Engineer: How does a small helical binder hold on to a surface that mixes charged side chains with aromatic and aliphatic ones, many of them on loops? That is the problem at this site on the bacteriophage T5 Orf172 DNA-binding domain-containing protein from Lysobacter.

The target sequence is: MLLPASAAIGDARGMRAIRSSDPGVLRSASEGLCYLYVLPCAYEDLLKLGFSRGPLGRIQALQARFFEFFDLDLAFLVETETVGDARKLELDLRHRLSDYNAPAPLTANAQAGGHSEWYRGAYRALAEEAVRLQAVGHTVHRPLRAWLGRQLAAQGDDLYDRSAALMTQLQGDVSLLDQPGLRTLRRKLLDSLDAHAALGVELEPRLPEALLAWYRASGWRD

The starting minibinder, 83 residues long, is: DDDDDLDALLREFEREMKRVKRSDSADEAELQRILRLFREIAEGFSADVRAKIEELARRARAQAPNITAEDLRKVLLQFKLLI

Here is the predicted structure of the unmutated complex.
């Protein structure tokens, strides 16, 4: 008789005999489903520590222009098998870094939460910890730019579909995006397209030609 | 039209971002001119955003005697991220 997967070996029924959270267990790269993230700001020695099953979505929620706000070349992820494992790591690091704790920056989206998990001057300590975690079997994704670029690229068909629907709403006239009444839409669109460009994701196969030409003529970037 | 005015101010801000990106130096008069532009733009935004812009301006003024071009670029970037 086969027990549930968690009990196939041990027999502390209701109590797991094998814990995926054990940090000493060597893990394959294919098993990491949650991520501890370390996100240093690009313009001050201040970083966000946290965890998420979906780092791209979480990072976008923290700032729509995350590719300017964070230093994506210093940022990294530590894979864990479970959300609980990532939470344990984050809590341990929070205790060890309590003297570095600092107010959230003005530019962080207050609605995204996590305002108490900002640290000033802690990057070296966290980078050193990532080396130790890698040595005991955690996959570390560094630099985060490359990982985020792959995640964003994987959403390419969705971008084309959404942009084509937008072109239909504009009746093919992209110049309507420059009207003051569409400033919010224009800004969200530019933030998204600038994110693709900043992460090295090609826009040509993902946008209707007229919209791509409009984007290339816009001056918000840089 | 107030929306047209805001758009003109935002284009001026964009030009300042580009100019300061290429600059090697900054001074207090330049900072004060840029902070006046921030205040004008802020009137097109919510009270919460305006309060954050005022705090950014206070922090930037504290740097004014010794402000560098890099400091000014950081101030402009933070403003961009607030709006």
């Amino acid at each position: 008789m086969l027990l549930p997967a968690s009990a196939a070996i041990g027999d502390a029924r209701g109590m797991r005999a094998i814990r995926s959270s054990d940090p000493g267990v060597l893990r394959s790269a294919s098993e990491g489903l949650c991520y501890l993230y370390v996100l240093p700001c690009a313009y001050e020695d201040l970083l966000k520590l946290g965890f998420s099953r979906g780092p791209l979505g979480r990072i976008q929620a923290l700032q729509a222009r995350f590719f300017e706000f964070f230093d994506l070349d210093l940022a990294f992820l530590v894979e864990t098998e479970t959300v609980g494992d990532a939470r344990k790591l984050e809590l341990d690091l929070r205790h060890r870094l309590s003297d570095y704790n600092a107010p959230a920056p003005l530019t962080a989206n207050a609605q995204a939460g996590g305002h108490s998990e900002w640290y000033r001057g802690a990057y070296r300590a966290l980078a050193e910890e990532a080396v130790r975690l890698q040595a005991v079997g955690h996959t570390v994704h560094r630099p985060l730019r490359a990982w985020l670029g792959r995640q964003l690229a994987a959403q390419g068909d969705d971008l084309y579909d959404r942009s084509a629907a937008l072109m239909t709403q504009l009746q093919g006239d992209v110049s309507l995006l420059d009207q003051p009444g569409l400033r919010t839409l224009r800004r969200k669109l530019l933030d998204s397209l600038d994110a693709h460009a900043a992460l090295g994701v090609e826009l040509e196969p993902r946008l209707p030609e007229a919209l791509l030409a409009w984007y290339r003529a816009s001056g918000w970037r840089d | 039209d107030d929306d047209d005015d805001l758009d003109a101010l935002l284009r001026e801000f964009e030009r300042e971002m580009k100019r300061v990106k290429r600059s090697d130096s900054a001074d207090e008069a330049e900072l004060q001119r840029i902070l006046r532009l921030f205040r004008e733009i802020a009137e097109g935004f919510s009270a919460d955003v305006r309060a954050k812009i005022e705090e950014l301006a206070r922090r930037a003024r504290a740097q004014a005697p010794n402000i560098t071009a890099e400091d000014l670029r950081k101030v402009l970037l933070q403003f961009k991220l607030l709006i």

Analyst: The structures and binding effects here are all computed, not measured, and may be mistaken. On binder helix 1, D3 and D7 form salt bridges with target R183, D7 also pairs with target R186, and F13 and E14 lie against target W220. On helix 3, E55 and R59 meet target L106. Helix 4 spans target Y43, Q63, R65, E68, F69, L106 and T107, and also reaches W220.

Engineer: Taking that design as the incumbent, what happens with K to L at position 18 and L to N at position 81?

Analyst: Predicted binding is weaker. Binder K18, on helix 1, only grazes target G219, whereas L81, on helix 4, nestles against target Q63, F69 and T107. The candidate cannot be placed reliably, so its contacts are unknown. Polar asparagine probably suits that phenylalanine poorly, but the two replacements are not separated.

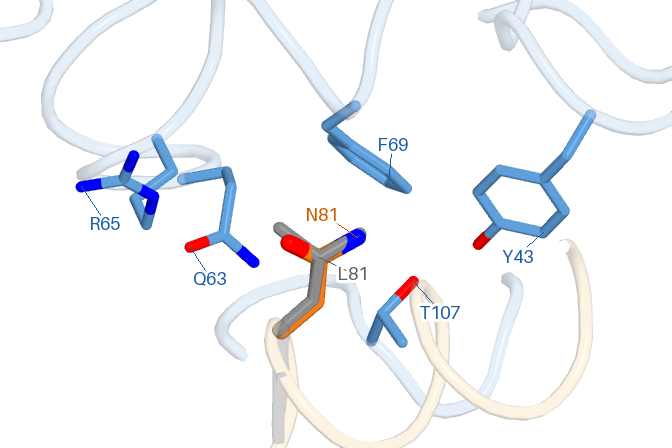
L to N at position 81 is overlaid on the earlier pose, with the old side chain gray, the new one orange, and target Y43, Q63, R65, F69 and T107 blue. Throughout, dashed lines are the polar contacts of just the one model drawn; the text counts only contacts that most of the models share.

Engineer: What about K to R at position 18 with I to T at position 83?

Analyst: The pair is computed to be favorable, and this candidate becomes the incumbent. Binder R18 finds no lasting partner. T83, at the binder's end, keeps the hydrogen bond to target R187, a backbone interaction that needs no isoleucine. Binder F13 and K80 actually lose touch with target W220, so the contacts do not explain the gain.

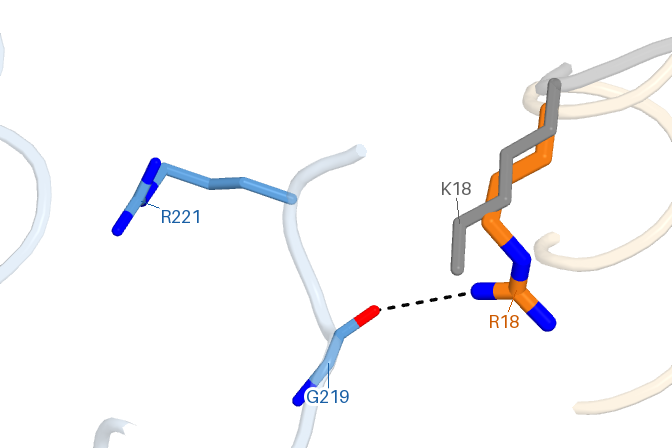
K to R at position 18 is shown with target G219 and R221.

Engineer: How does K to Q at position 74 fare?

Analyst: It is strongly disfavored by the calculation. Binder K74, on helix 4, rests against target Y43, and with glutamine no dependable arrangement emerges. Lysine offers an aromatic ring a long hydrocarbon stem and a positive tip; the shorter, neutral glutamine may be a poor substitute on both counts.

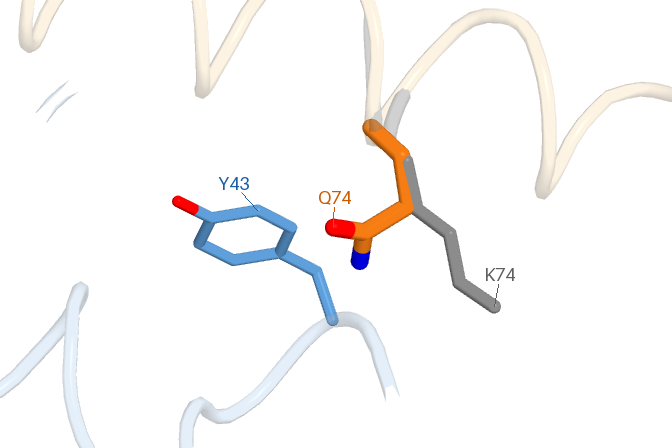
K to Q at position 74 is overlaid on the earlier pose beside target Y43.

Engineer: And R to Y at position 59?

Analyst: That is predicted to diminish binding greatly. Binder R59, on helix 3, lies against target L106, while the tyrosine candidate has no trustworthy placement. A rigid ring may not fit where a flexible arginine can settle along the leucine.

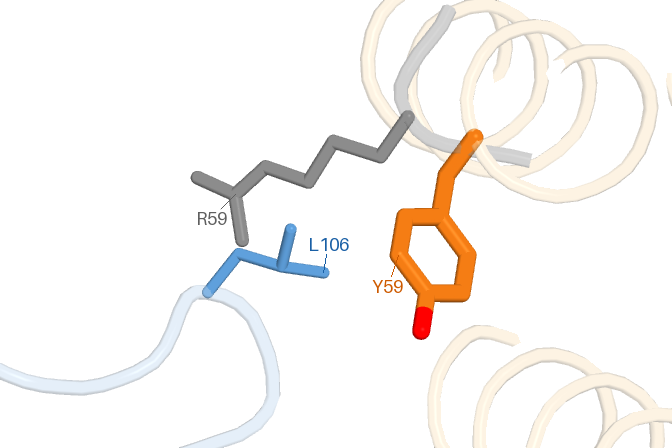
R to Y at position 59 appears with target L106.

Engineer: What does E to R at position 40 do?

Analyst: Predicted binding is much stronger, making this the new incumbent. Position 40 is on binder helix 2, and neither side chain holds a contact with the target. Elsewhere, binder F13 and K80 return to target W220, and L81 gains a backbone hydrogen bond with target Q63. The benefit seems indirect, perhaps through altered charge balance or the way the helices sit together.

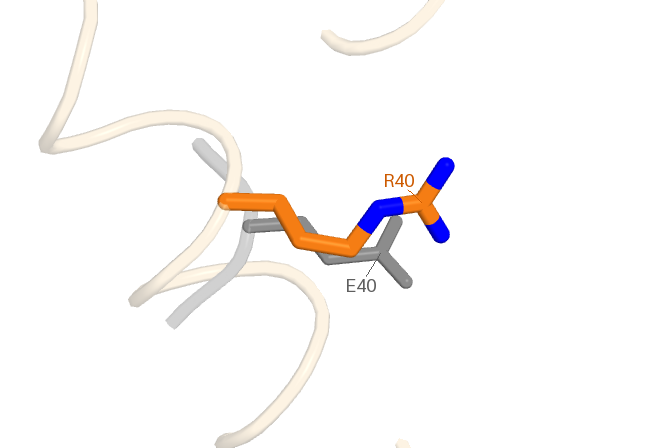
E to R at position 40 is shown, with no target residue near enough to draw.

Engineer: Suppose we combine M to R at position 17 with K to Y at position 80.

Analyst: The predicted effect is strongly negative, and the binding arrangement becomes uncertain. In the incumbent, M17 on helix 1 has no persistent target contact. K80 on helix 4 forms salt bridges with target E68 and D222 and leans on target W220 and the like-charged R65. Tyrosine cannot make those salt bridges, though either replacement could be responsible.

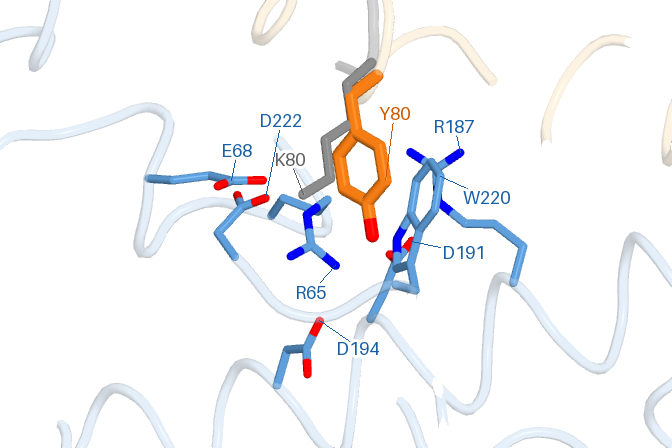
K to Y at position 80 is overlaid on the earlier pose among target R65, E68, R187, D191, D194, W220 and D222.

Engineer: What about M to R at position 17 alone?

Analyst: It too is computed to be highly unfavorable, with no credible pose. This replacement suffices for a large loss, so the previous result cannot be pinned on tyrosine. Target contacts offer no explanation. Methionine may support the binder's own hydrophobic packing, where a charge would be costly.

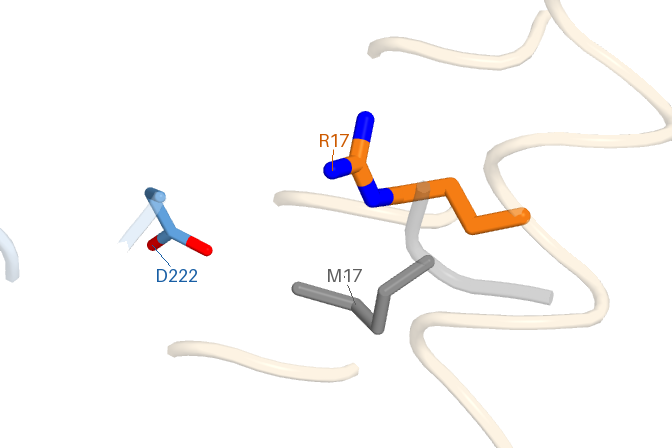
M to R at position 17 is overlaid on the earlier pose near target D222.

Engineer: And D to S at position 2 together with M to R at position 17?

Analyst: Predicted binding is again far weaker. Binder D2, at the start of helix 1, has no regular partner on the target, and the candidate cannot be positioned with confidence. Removing that acid evidently does not make up for arginine at position 17.

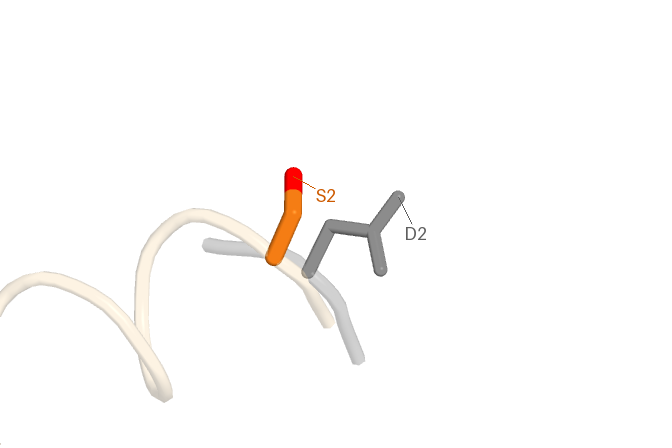
D to S at position 2 is overlaid on the earlier pose, with no target residue close enough to draw.

Engineer: What comes of D to A at position 4 with E to R at position 14?

Analyst: Together they are predicted to boost binding, and both pass into the incumbent. On helix 1, A4 just brushes target P180, as the aspartate does, and R14 takes over the glutamate's contact with target W220. Binder D3 also settles against target P180. Arginine can interact well with a tryptophan ring, and alanine favors a helix, so either might contribute.

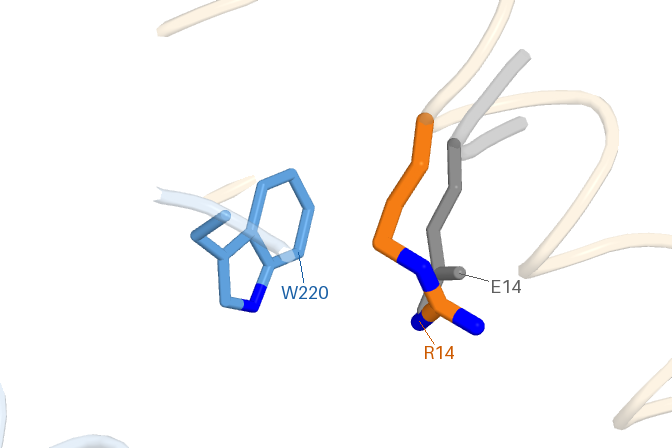
E to R at position 14 is shown with target W220.

Engineer: How about R to E at position 59?

Analyst: The calculation disfavors it heavily. Where binder R59 lies against target L106, glutamate hardly reaches it. Since tyrosine also fares badly, the position seems to want arginine's combination of reach, flexibility and positive charge.

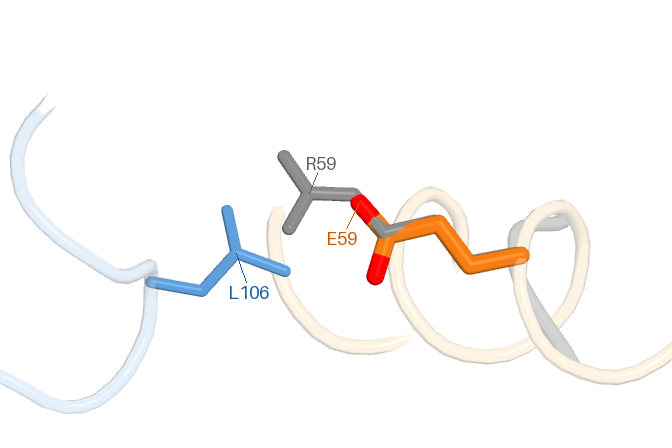
R to E at position 59 appears beside target L106.

Engineer: What happens with E to D at position 55 and L to Q at position 56?

Analyst: The predicted effect is negative. On binder helix 3, D55 still meets target L106, and Q56 skims it much as leucine does. Farther away, binder D3 loses its contact with target P180. The local contacts explain little, though aspartate's lower helix preference or the loss of a hydrophobic leucine could unsettle the binder.

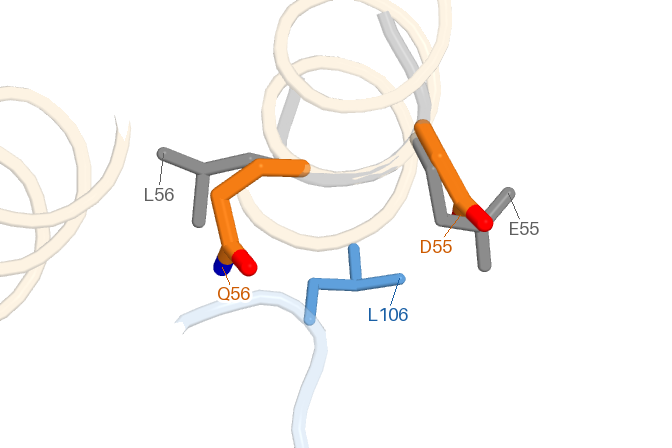
E to D at position 55 and L to Q at position 56 are shown with target L106.

Engineer: And R to E at position 58 with K to R at position 80?

Analyst: Predicted binding is essentially unchanged, so the incumbent stays. Binder position 58, on helix 3, has no stable target contact either way. R80 keeps the salt bridge to target E68 and the backbone hydrogen bond to target R187, and remains close to the target's positive R65. It adds a salt bridge to target D222 but stops packing against E68 and W220, while binder D7, R11 and R14 make new contacts with that tryptophan. These gains and losses may cancel.

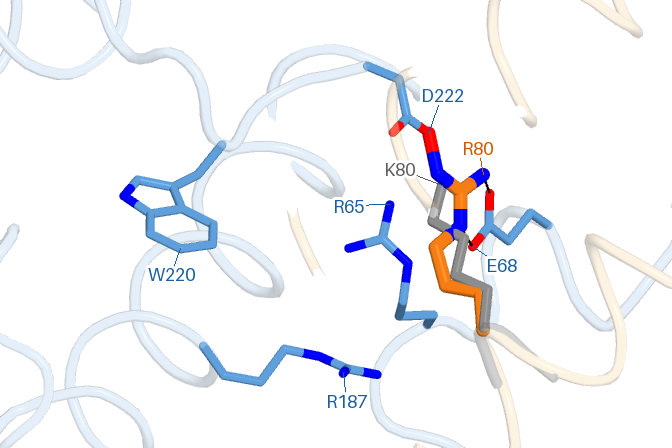
K to R at position 80 is shown among target R65, E68, R187, W220 and D222.

Engineer: What of L to R at position 77 with L to F at position 82?

Analyst: That candidate is computed to be very unfavorable. On the incumbent's helix 4, L77 touches target E68, and L82 fits against target L106 and T107. No reliable complex emerges after the change. Phenylalanine may be too bulky, or arginine may disrupt packing despite the nearby acid; the pair leaves that open.

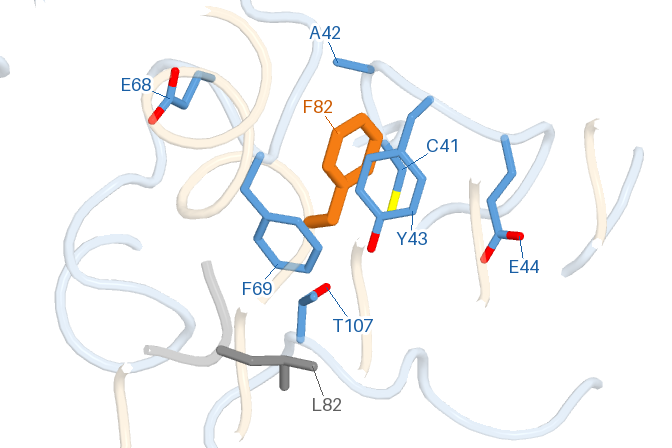
L to F at position 82 is overlaid on the earlier pose with target C41, A42, Y43, E44, E68, F69 and T107.

Engineer: How does M to R at position 17 behave in the present incumbent?

Analyst: It is predicted to diminish binding sharply, again leaving the placement unresolved. Binder M17 now lies against target W220, so there is a direct contact to lose. But arginine is also disfavored when that contact is absent, which suggests a structural role for methionine as well.

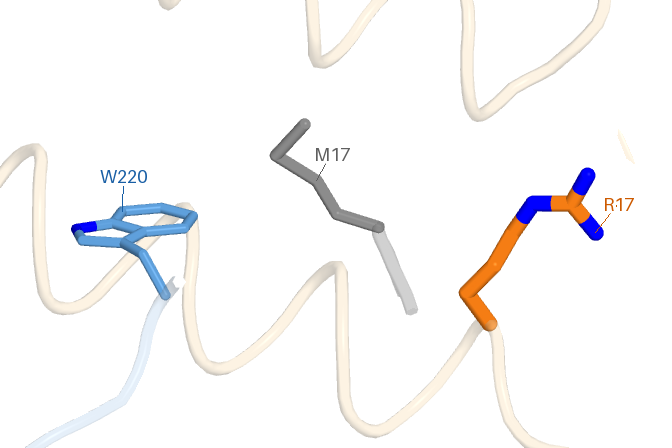
M to R at position 17 is overlaid on the earlier pose beside target W220.

Engineer: And E to P at position 55?

Analyst: Predicted binding is much weaker. Binder E55 rests on target L106, and the proline candidate has no convincing pose. Proline lacks the backbone hydrogen that a helix needs, so it probably distorts helix 3.

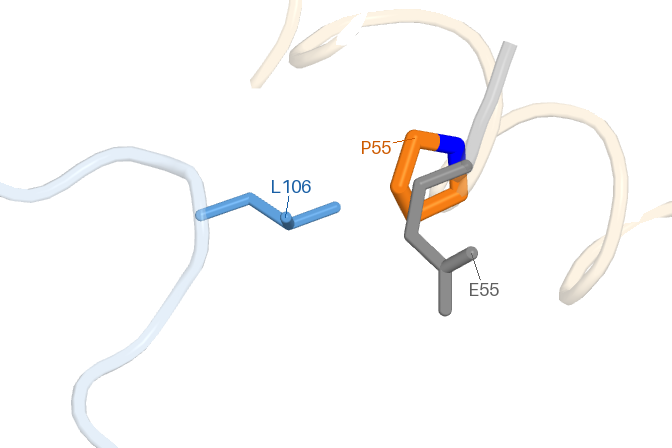
E to P at position 55 is overlaid on the earlier pose near target L106.

Engineer: Which design comes out best overall?

Analyst: It is the incumbent carrying D to A at position 4, E to R at position 14, K to R at position 18, E to R at position 40 and I to T at position 83. Its predicted binding is far stronger than the starting design's, and its interface is modelled with confidence.

Its sequence is: DDDADLDALLREFRREMRRVKRSDSADEAELQRILRLFRRIAEGFSADVRAKIEELARRARAQAPNITAEDLRKVLLQFKLLT

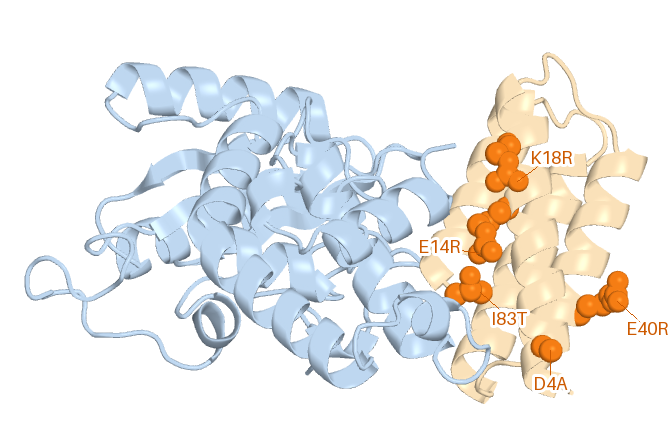
The whole final complex shows the target in pale blue and the binder in pale orange, with side chains that differ from the start as orange spheres.

Engineer: So what does this target want from a binder?

Analyst: The predictions favor a helix 4 with lysine at 74 against target Y43, and leucines at 77, 81 and 82 against target E68, F69, L106 and T107, although those leucines change only in paired replacements. A long positive side chain at binder position 80 pairs with target E68. On helix 3, they favor keeping E55 and especially R59 against target L106.

On helix 1, the best model sets the acids D3 and D7 against target R183, with D7 also reaching R186, though neither is varied. Binder F13, R14 and M17 gather around target W220, and R18 touches target D222. Away from the interface, arginine at binder position 40 gives the clearest predicted gain from a single replacement.

The predictions argue against arginine at 17, proline at 55, tyrosine or glutamate at 59 and glutamine at 74. They favor intact helices that keep their hydrophobic side chains, with long, flexible positive residues facing target Y43, L106 and W220.